# Mutating a nanobody against a DUF1579 protein

The target is a DUF1579 domain-containing protein from a Saprospiraceae bacterium.

Target sequence: MKKINGLVLVVCLSLGFNQLAAQENVKSQFDFWIGEWDVYKYGTDTLVGKSKISSILDGHGILEEYEAIGSKYRGTSLNKYNQLSGQWEQYYIDNSGLTLHLKGQLKEDKMILGNSVQRGEKTIQNRITWQAEPGKSSVRQTWTQLQEDTGNDKNKDSTDWALLFDGEYKPRSK

Starting nanobody, numbered sequentially rather than by an antibody scheme: EVQLVESGGGVVQPGGSLRLSCVASRINFEASFMAWYRQTPGNQRDWLATISVDGFESYADSVKGRFTVSRDNAKNTVYLQMNSLRPEDTALYYCRDVFPVYWGQGTLVTVSS

This is the structural model for those sequences.
């Protein structure tokens, strides 16, 4: 009885420390996006926007401020690792009236956030990915969307996803 | 009330061209992502093309190289230039404001000899 209790106590303490260290590592998973950026259409020299991505609240949050070039479009988001759900969350709003609430995780060097919402008879799925590009100081961001009628029809292959954004964040030179 | 009004549909021979227009009202058009879809009876709407506020264009494989999307923010208008039309392009064509989701009433395109 006492030996079993002592063993259980030691195991619980070890798991507690491992969980704490894992939580701290997770908070830095999106830090590769922090910076001041010029944003280009991926694979081109076309400047499409400027973005400032800031660490806020003593590293507990990330703020995005995006402005398009040549239009009045602007967007902003708050980003946080939610310790209760074990997921990253983004709340995105813009001056078109869009609201997105996205959830997901870092997988294989990509931050992958998405949602699935019902609108009338249709299901709308959003997927946004961020990747620090290997061997570069740039970040690629893509946003794709799938819209399906509710029910049984399922042409869900990659040809059904609309590409809404594909940008390359390059460090702003001064 | 938001309105999206498509026009420019009609009857055309195979290999012909049409230009569709979609005029938007009561939306912040300069900040809107705009898209084109088409629908045949009994089927869901198929995505064809999207143009972002940043000018990024994307196309479904079935229309890539034949269709071109464009926008004129001063006129609150998005266009679909359709070239090399085929009988299977016969459909009701819709424009859409991607966010928020609004649909037009559609314009009919018929490709027949």
């Amino acid at each position: 009885m006492k030996k079993i209790n002592g063993l259980v106590l030691v195991v619980c303490l070890s798991l507690g420390f491992n969980q704490l260290a894992a939580q701290e590592n997770v908070k830095s998973q999106f830090d590769f996006w922090i910076g001041e950026w010029d944003v280009y259409k991926y694979g081109t020299d076309t400047l499409v926007g400027k973005s400032k991505i800031s660490s806020i609240l003593d590293g507990h949050g990330i703020l995005e401020e995006y402005e398009a070039i040549g239009s009045k479009y602007r967007g902003t988001s708050l980003n946080k690792y939610n310790q209760l759900s074990g997921q990253w969350e983004q709340y995105y709003i813009d001056n078109s009236g869009l609201t997105l609430h996205l959830k997901g995780q870092l997988k294989e060097d990509k931050m992958i956030l998405g949602n699935s919402v019902q609108r009338g008879e249709k299901t709308i799925q959003n997927r946004i990915t961020w990747q620090a590009e290997p061997g570069k100081s740039s970040v690629r961001q893509t946003w794709t969307q799938l819209q399906e009628d509710t029910g049984n029809d399922k042409n869900k292959d990659s040809t059904d996803w609309a590409l809404l954004f594909d940008g390359e964040y390059k460090p702003r030179s001064k | 009330e938001v309105q999206l009004v498509e026009s420019g549909g009609g009857v055309v021979q195979p290999g012909g061209s049409l230009r569709l227009s979609c005029v938007a009202s009561r939306i912040n058009f300069e900040a809107s992502f705009m898209a084109w879809y088409r629908q045949t009876p009994g089927n869901q709407r198929d995505w064809l093309a999207t143009i972002s506020v940043d000018g990024f264009e994307s196309y479904a494989d079935s229309v890539k190289g034949r269709f071109t999307v464009s926008r004129d923010n001063a006129k609150n208008t998005v266009y679909l230039q359709m070239n090399s039309l085929r009988p299977e392009d016969t459909a009701l064509y819709y424009c859409r404001d991607v966010f928020p989701v609004y649909w037009g009433q559609g314009t009919l395109v018929t490709v027949s000899s």

All structures and binding effects here are computed predictions, untested by experiment.

## Mutant 1

Binder Glu30 grazes target Ser71, Lys72 and Tyr73, while binder Ser52 brushes target Leu164 and binder Val98 rests against it. How do Glu30 to Asn, Ser52 to Val and Val98 to Met fare together?

Result: The mutant ranks worse, so the starting nanobody remains the working design. No reliable pose emerges to show why.

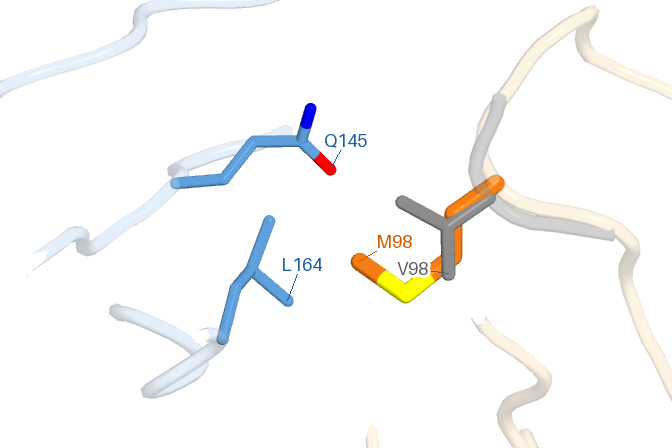
Val98 (gray) to Met (orange), overlaid on the earlier pose, with target Gln145 and Leu164 (blue). Each close-up shows one of several predicted models, with close polar atoms joined by dashes; the text counts only contacts that most of the models share.

## Mutant 2

Binder Phe56 touches target Lys41 and Asp166, binder Ser58 hydrogen-bonds to target Leu163's backbone, and binder Phe99 meets target Leu98, Trp143 and Leu164. What follows from Phe56 to Leu, Ser58 to Arg and Phe99 to Tyr?

Result: The combination is predicted to be harmful. Its placement is uncertain, and no mutation can be singled out.

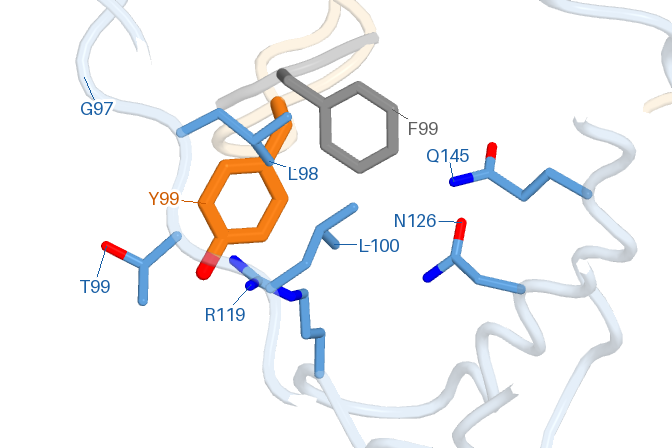
Phe99 to Tyr, overlaid on the earlier pose, near target Leu98, Arg119 and Gln145.

## Mutant 3

In CDR2, Asp54 contacts target Val48 and hydrogen-bonds to target Tyr66, while binder Phe56 lies against target Lys41 and Asp166. What do Asp54 to Asn and Phe56 to Tyr do?

Result: The pair ranks worse. Both mutations are conservative, and without a dependable structure the cause stays open.

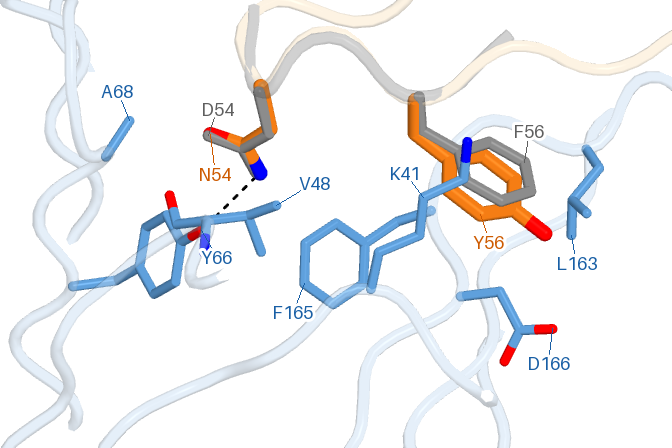
Asp54 to Asn and Phe56 to Tyr, with target Lys41, Val48, Tyr66 and Asp166.

## Mutant 4

Thr50 in CDR2 skims the target strand from Ala162 to Leu164. How does Thr50 to Trp fare?

Result: It is predicted to be harmful. The new contacts are unclear, but the bulky indole may not fit beside this strand.

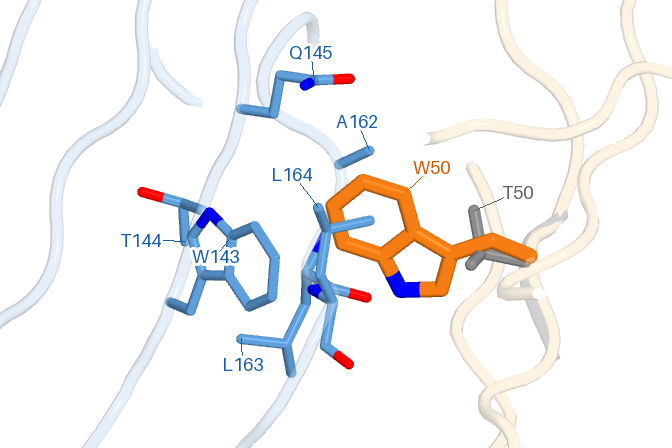
Thr50 to Trp, overlaid on the earlier pose, near target Trp143, Ala162, Leu163 and Leu164.

## Mutant 5

In CDR3, Arg96 hydrogen-bonds to target Gln147, and binder Val98 and Phe99 share target Leu164. What comes of Arg96 to Leu, Val98 to Tyr and Phe99 to His?

Result: The reshaped loop ranks worse. It yields no trustworthy pose from which to assign blame.

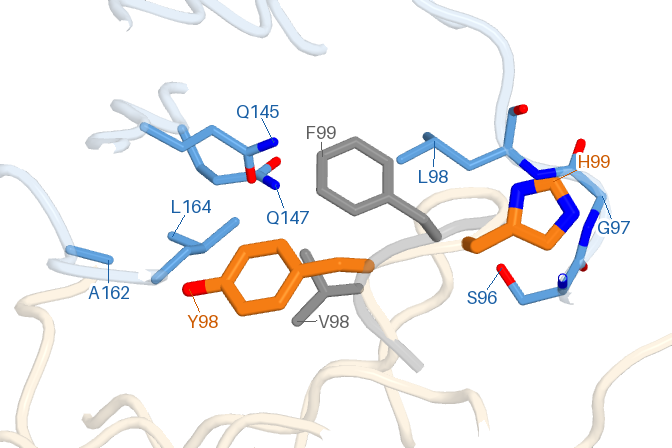
Val98 to Tyr and Phe99 to His, with target Leu98, Gln147 and Leu164.

## Mutant 6

Phe33 in CDR1 nestles among target Tyr73, Trp143 and Leu164, the last also touched by binder Val98. What happens with Phe33 to Leu and Val98 to Asn?

Result: Together they are predicted to be harmful. Poorer coverage of this hydrophobic patch is plausible, though the geometry is unresolved.

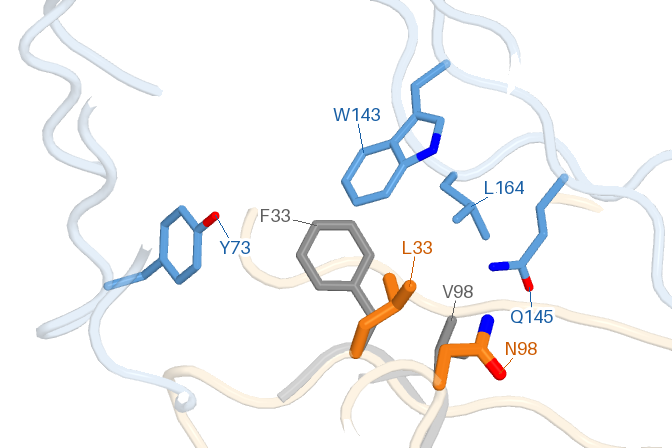
Phe33 to Leu and Val98 to Asn, overlaid on the earlier pose, near target Tyr73, Trp143 and Leu164.

## Mutant 7

Binder Asp54 hydrogen-bonds to target Tyr66, and binder Phe99 covers target Leu98, Trp143 and Leu164. How do Asp54 to Gly and Phe99 to Ser rank?

Result: They rank worse. With no credible pose, their separate effects are unknown.

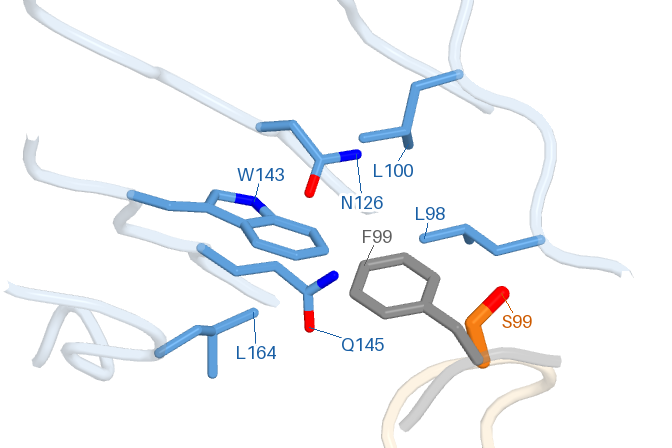
Phe99 to Ser, with target Leu98, Trp143 and Leu164.

## Mutant 8

Val53 in CDR2 leans on target Tyr73. What does Val53 to Gln do?

Result: The mutation is predicted to be harmful. Its contacts are uncertain, but a long polar side chain may suit the tyrosine ring less than a compact nonpolar one.

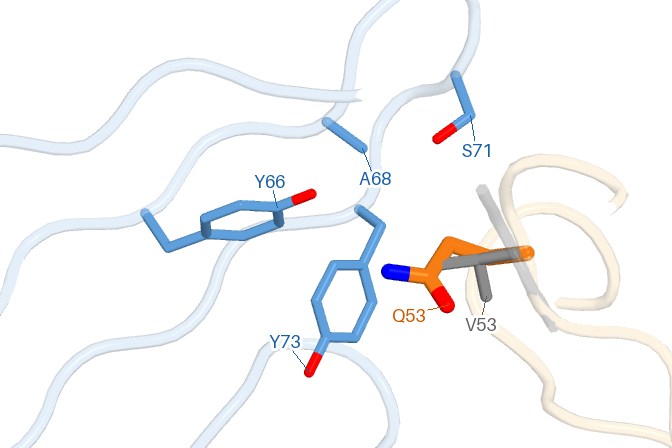
Val53 to Gln, overlaid on the earlier pose, near target Tyr66, Ser71 and Tyr73.

## Mutant 9

Binder Phe33 sits against target Tyr73, Trp143 and Leu164. What is the effect of Phe33 to Tyr?

Result: It ranks worse, leaving the working design unchanged. No firm pose is available, but the added hydroxyl may be costly to bury here.

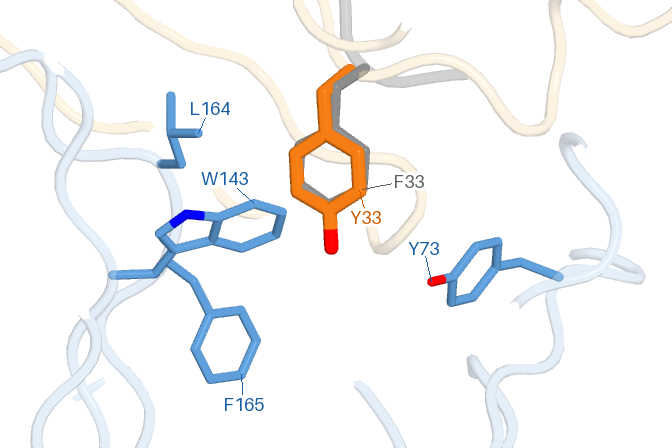
Phe33 to Tyr, with target Tyr73, Trp143 and Leu164.

## Mutant 10

In CDR3, Phe99 contacts target Leu98, Trp143 and Leu164, while binder Val101 just reaches target Arg119 and Ile124. What comes of Phe99 to Ser and Val101 to Asp?

Result: This mutant ranks far better and becomes the working design. Ser99 hydrogen-bonds to target Ser96, whose backbone also gains a bond from binder Arg26. Binder Asp101 rests on target Ile124 and forms salt bridges with target Arg119 and Lys122. Charge pairing probably contributes, although neither mutation is tested alone.

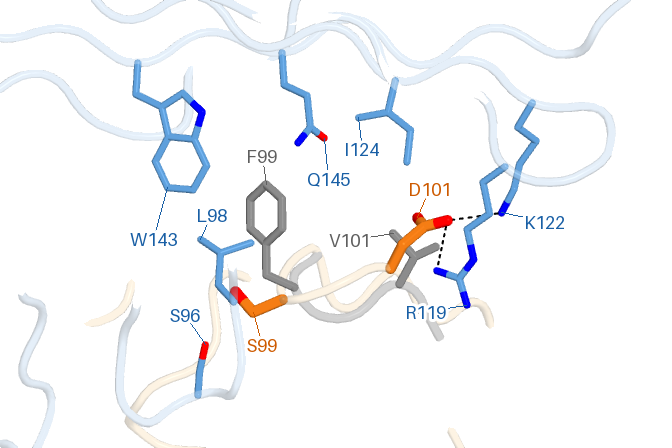
Phe99 to Ser and Val101 to Asp, with target Ser96, Arg119, Lys122 and Ile124.

## Mutant 11

Binder Val98 touches target Leu164, and binder Asp101 pairs with target Arg119 and Lys122. How do Val98 to Ile and Asp101 to Lys fare?

Result: They are predicted to be very harmful and are dropped. The pose is unreliable, but lysine would likely be repelled by those basic residues. Ile98 may share the blame.

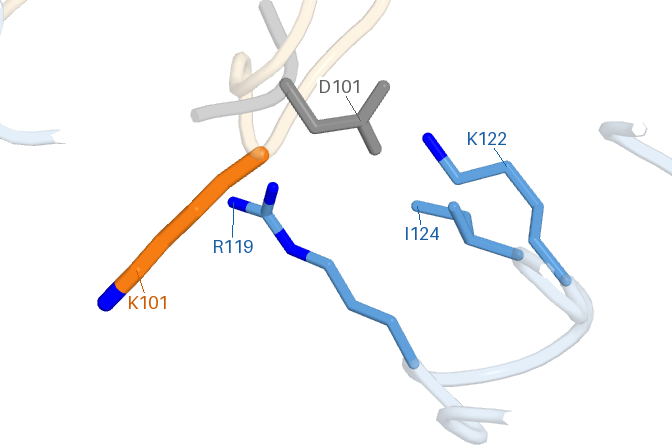
Asp101 to Lys, overlaid on the earlier pose, near target Arg119, Lys122 and Ile124.

## Mutant 12

Binder Val53 lies against target Tyr73. What happens with Val53 to Pro?

Result: Proline ranks far better and joins the working design. It keeps the Tyr73 contact and adds a hydrogen bond from its backbone to target Ser71, while binder Asp54 now reaches target Phe165. The compact ring may hold CDR2 in a shape that fits.

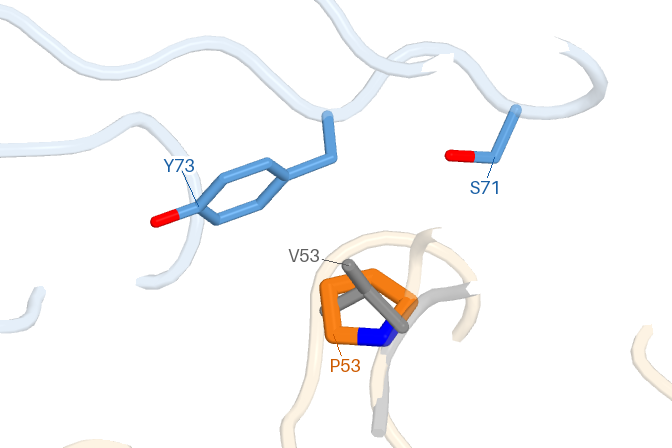
Val53 to Pro, with target Ser71 and Tyr73.

## Mutant 13

Arg26 in CDR1 hydrogen-bonds to target Ser96's backbone, and binder Asp101 forms salt bridges with target Arg119 and Lys122. What do Arg26 to Gln and Asp101 to Leu do?

Result: The mutant ranks far worse and is discarded. Gln26 has no lasting target contact, and Leu101 touches target Arg119 and Ile124 without salt bridges. Either loss of polar pairing could contribute.

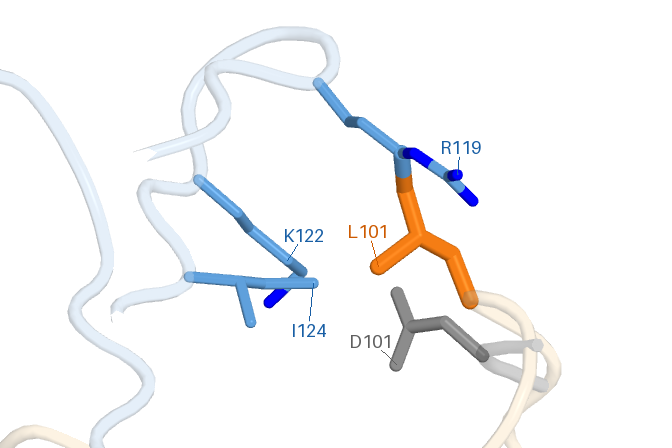
Asp101 to Leu, with target Arg119, Lys122 and Ile124.

## Mutant 14

Ala31 in CDR1 contacts target Tyr73, Asn95 and Ser96. Ser58 in CDR2 hydrogen-bonds to target Leu163's backbone, and Pro100 in CDR3 grazes target Leu98. How do Ala31 to Thr, Ser58 to Phe and Pro100 to Leu fare?

Result: The set is predicted to be helpful, and all three are carried forward. Thr31 hydrogen-bonds to target Asn95's backbone as binder Asn28 lets go of it. Binder Phe58 lies along target Leu163 through Asp166, and binder Leu100 meets target Gly97. Broader packing may explain the gain, but the credit cannot be divided.

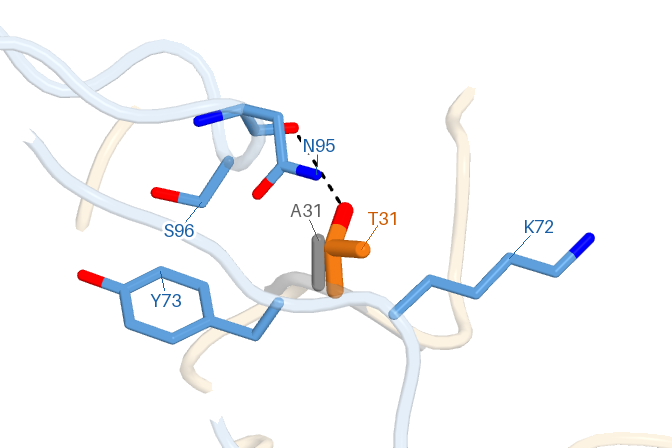
Ala31 to Thr, with target Lys72, Tyr73, Asn95 and Ser96.

## Mutant 15

Binder Phe33 now touches target Tyr73, Ser96 and Trp143. What follows from Phe33 to Trp?

Result: It is predicted to be harmless, ranking about the same, and Phe33 stays. Tryptophan contacts target Tyr73, Trp143 and Leu164 and hydrogen-bonds to Leu164's backbone, without evident benefit. Since a larger ring fits here, tyrosine's earlier penalty may reflect its hydroxyl more than its size.

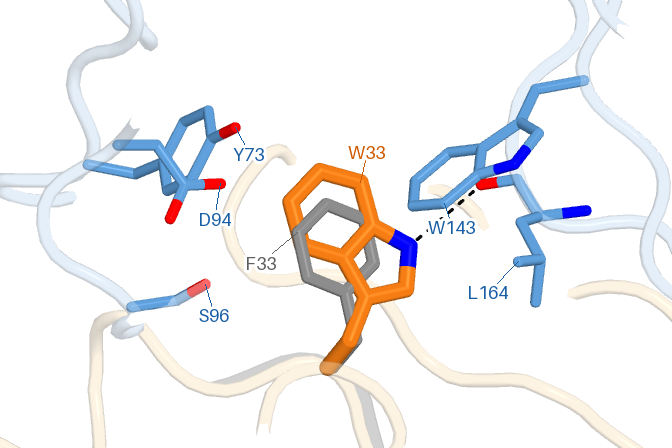
Phe33 to Trp, with target Tyr73, Ser96, Trp143 and Leu164.

## Mutant 16

Binder Asp54 touches target Ala68 and hydrogen-bonds to target Tyr66, while binder Asp101 pairs with target Arg119 and Lys122. What comes of Asp54 to Gly and Asp101 to Tyr?

Result: The pair ranks worse and is not kept. The pose shifts, Gly54 only skims target Ile69 through Ser71, and binder Tyr101 trades the salt bridges for a hydrogen bond to target Asn126. Binder Asp46 also approaches target Asp160, so repulsion may add to the cost of the lost bonds.

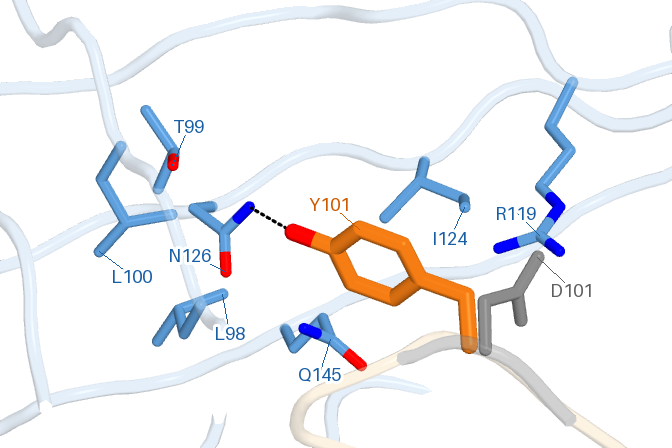
Asp101 to Tyr, with target Arg119, Ile124 and Asn126.

## Mutant 17

Binder Phe58 covers the target strand from Leu163 to Asp166. What does Phe58 to Asn do?

Result: Asparagine is predicted to be harmful, so Phe58 remains. Asn58 reaches only target Leu163, and binder Thr50 loses its hydrogen bond to that residue's backbone. The broad ring probably suits this strand better than a small amide.

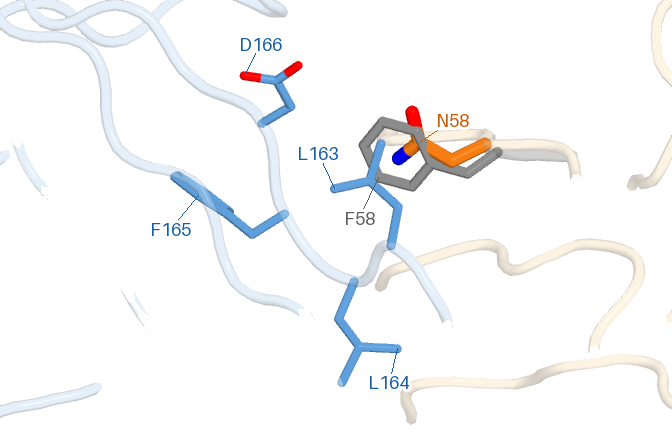
Phe58 to Asn, with target Leu163, Leu164, Phe165 and Asp166.

## The final design

The best design is mutant 14, which ranks far better than the start and has a confidently modeled interface. It carries Ala31 to Thr, Val53 to Pro, Ser58 to Phe, Phe99 to Ser, Pro100 to Leu and Val101 to Asp.

Final sequence: EVQLVESGGGVVQPGGSLRLSCVASRINFETSFMAWYRQTPGNQRDWLATISPDGFEFYADSVKGRFTVSRDNAKNTVYLQMNSLRPEDTALYYCRDVSLDYWGQGTLVTVSS

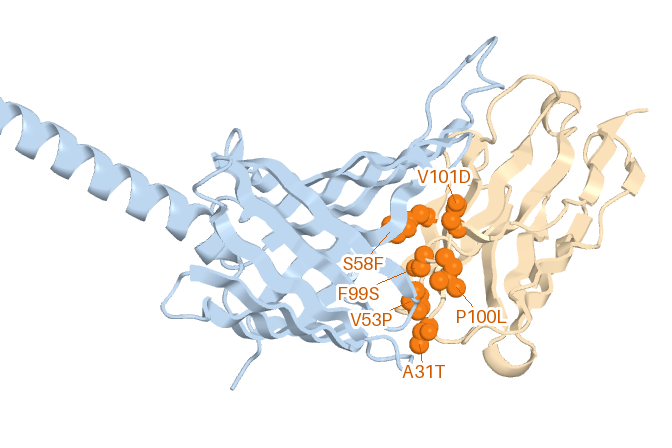
The final complex, with the target pale blue, the binder pale orange and mutated side chains as orange spheres.

## What this target wants

The predictions favor an acidic side chain at binder position 101, facing target Arg119 and Lys122. In CDR2 they favor compact, rigid Pro53 against target Tyr73, and aromatic Phe58 along target Leu163 through Asp166. Binder position 33 accepts Phe or Trp against target Tyr73 and Trp143.

Binder Thr31, Asp54 and Ser99 supply hydrogen bonds, and binder Phe56, Val98 and Leu100 supply packing, though these positions are only mutated in combinations.

In the binder, the predictions argue against Tyr33, bulky Trp50, and polar Gln53 or Asn58. Every mutant that replaces Asp54 or Asp101 also ranks worse, always alongside another mutation, so keeping both aspartates is the safer choice.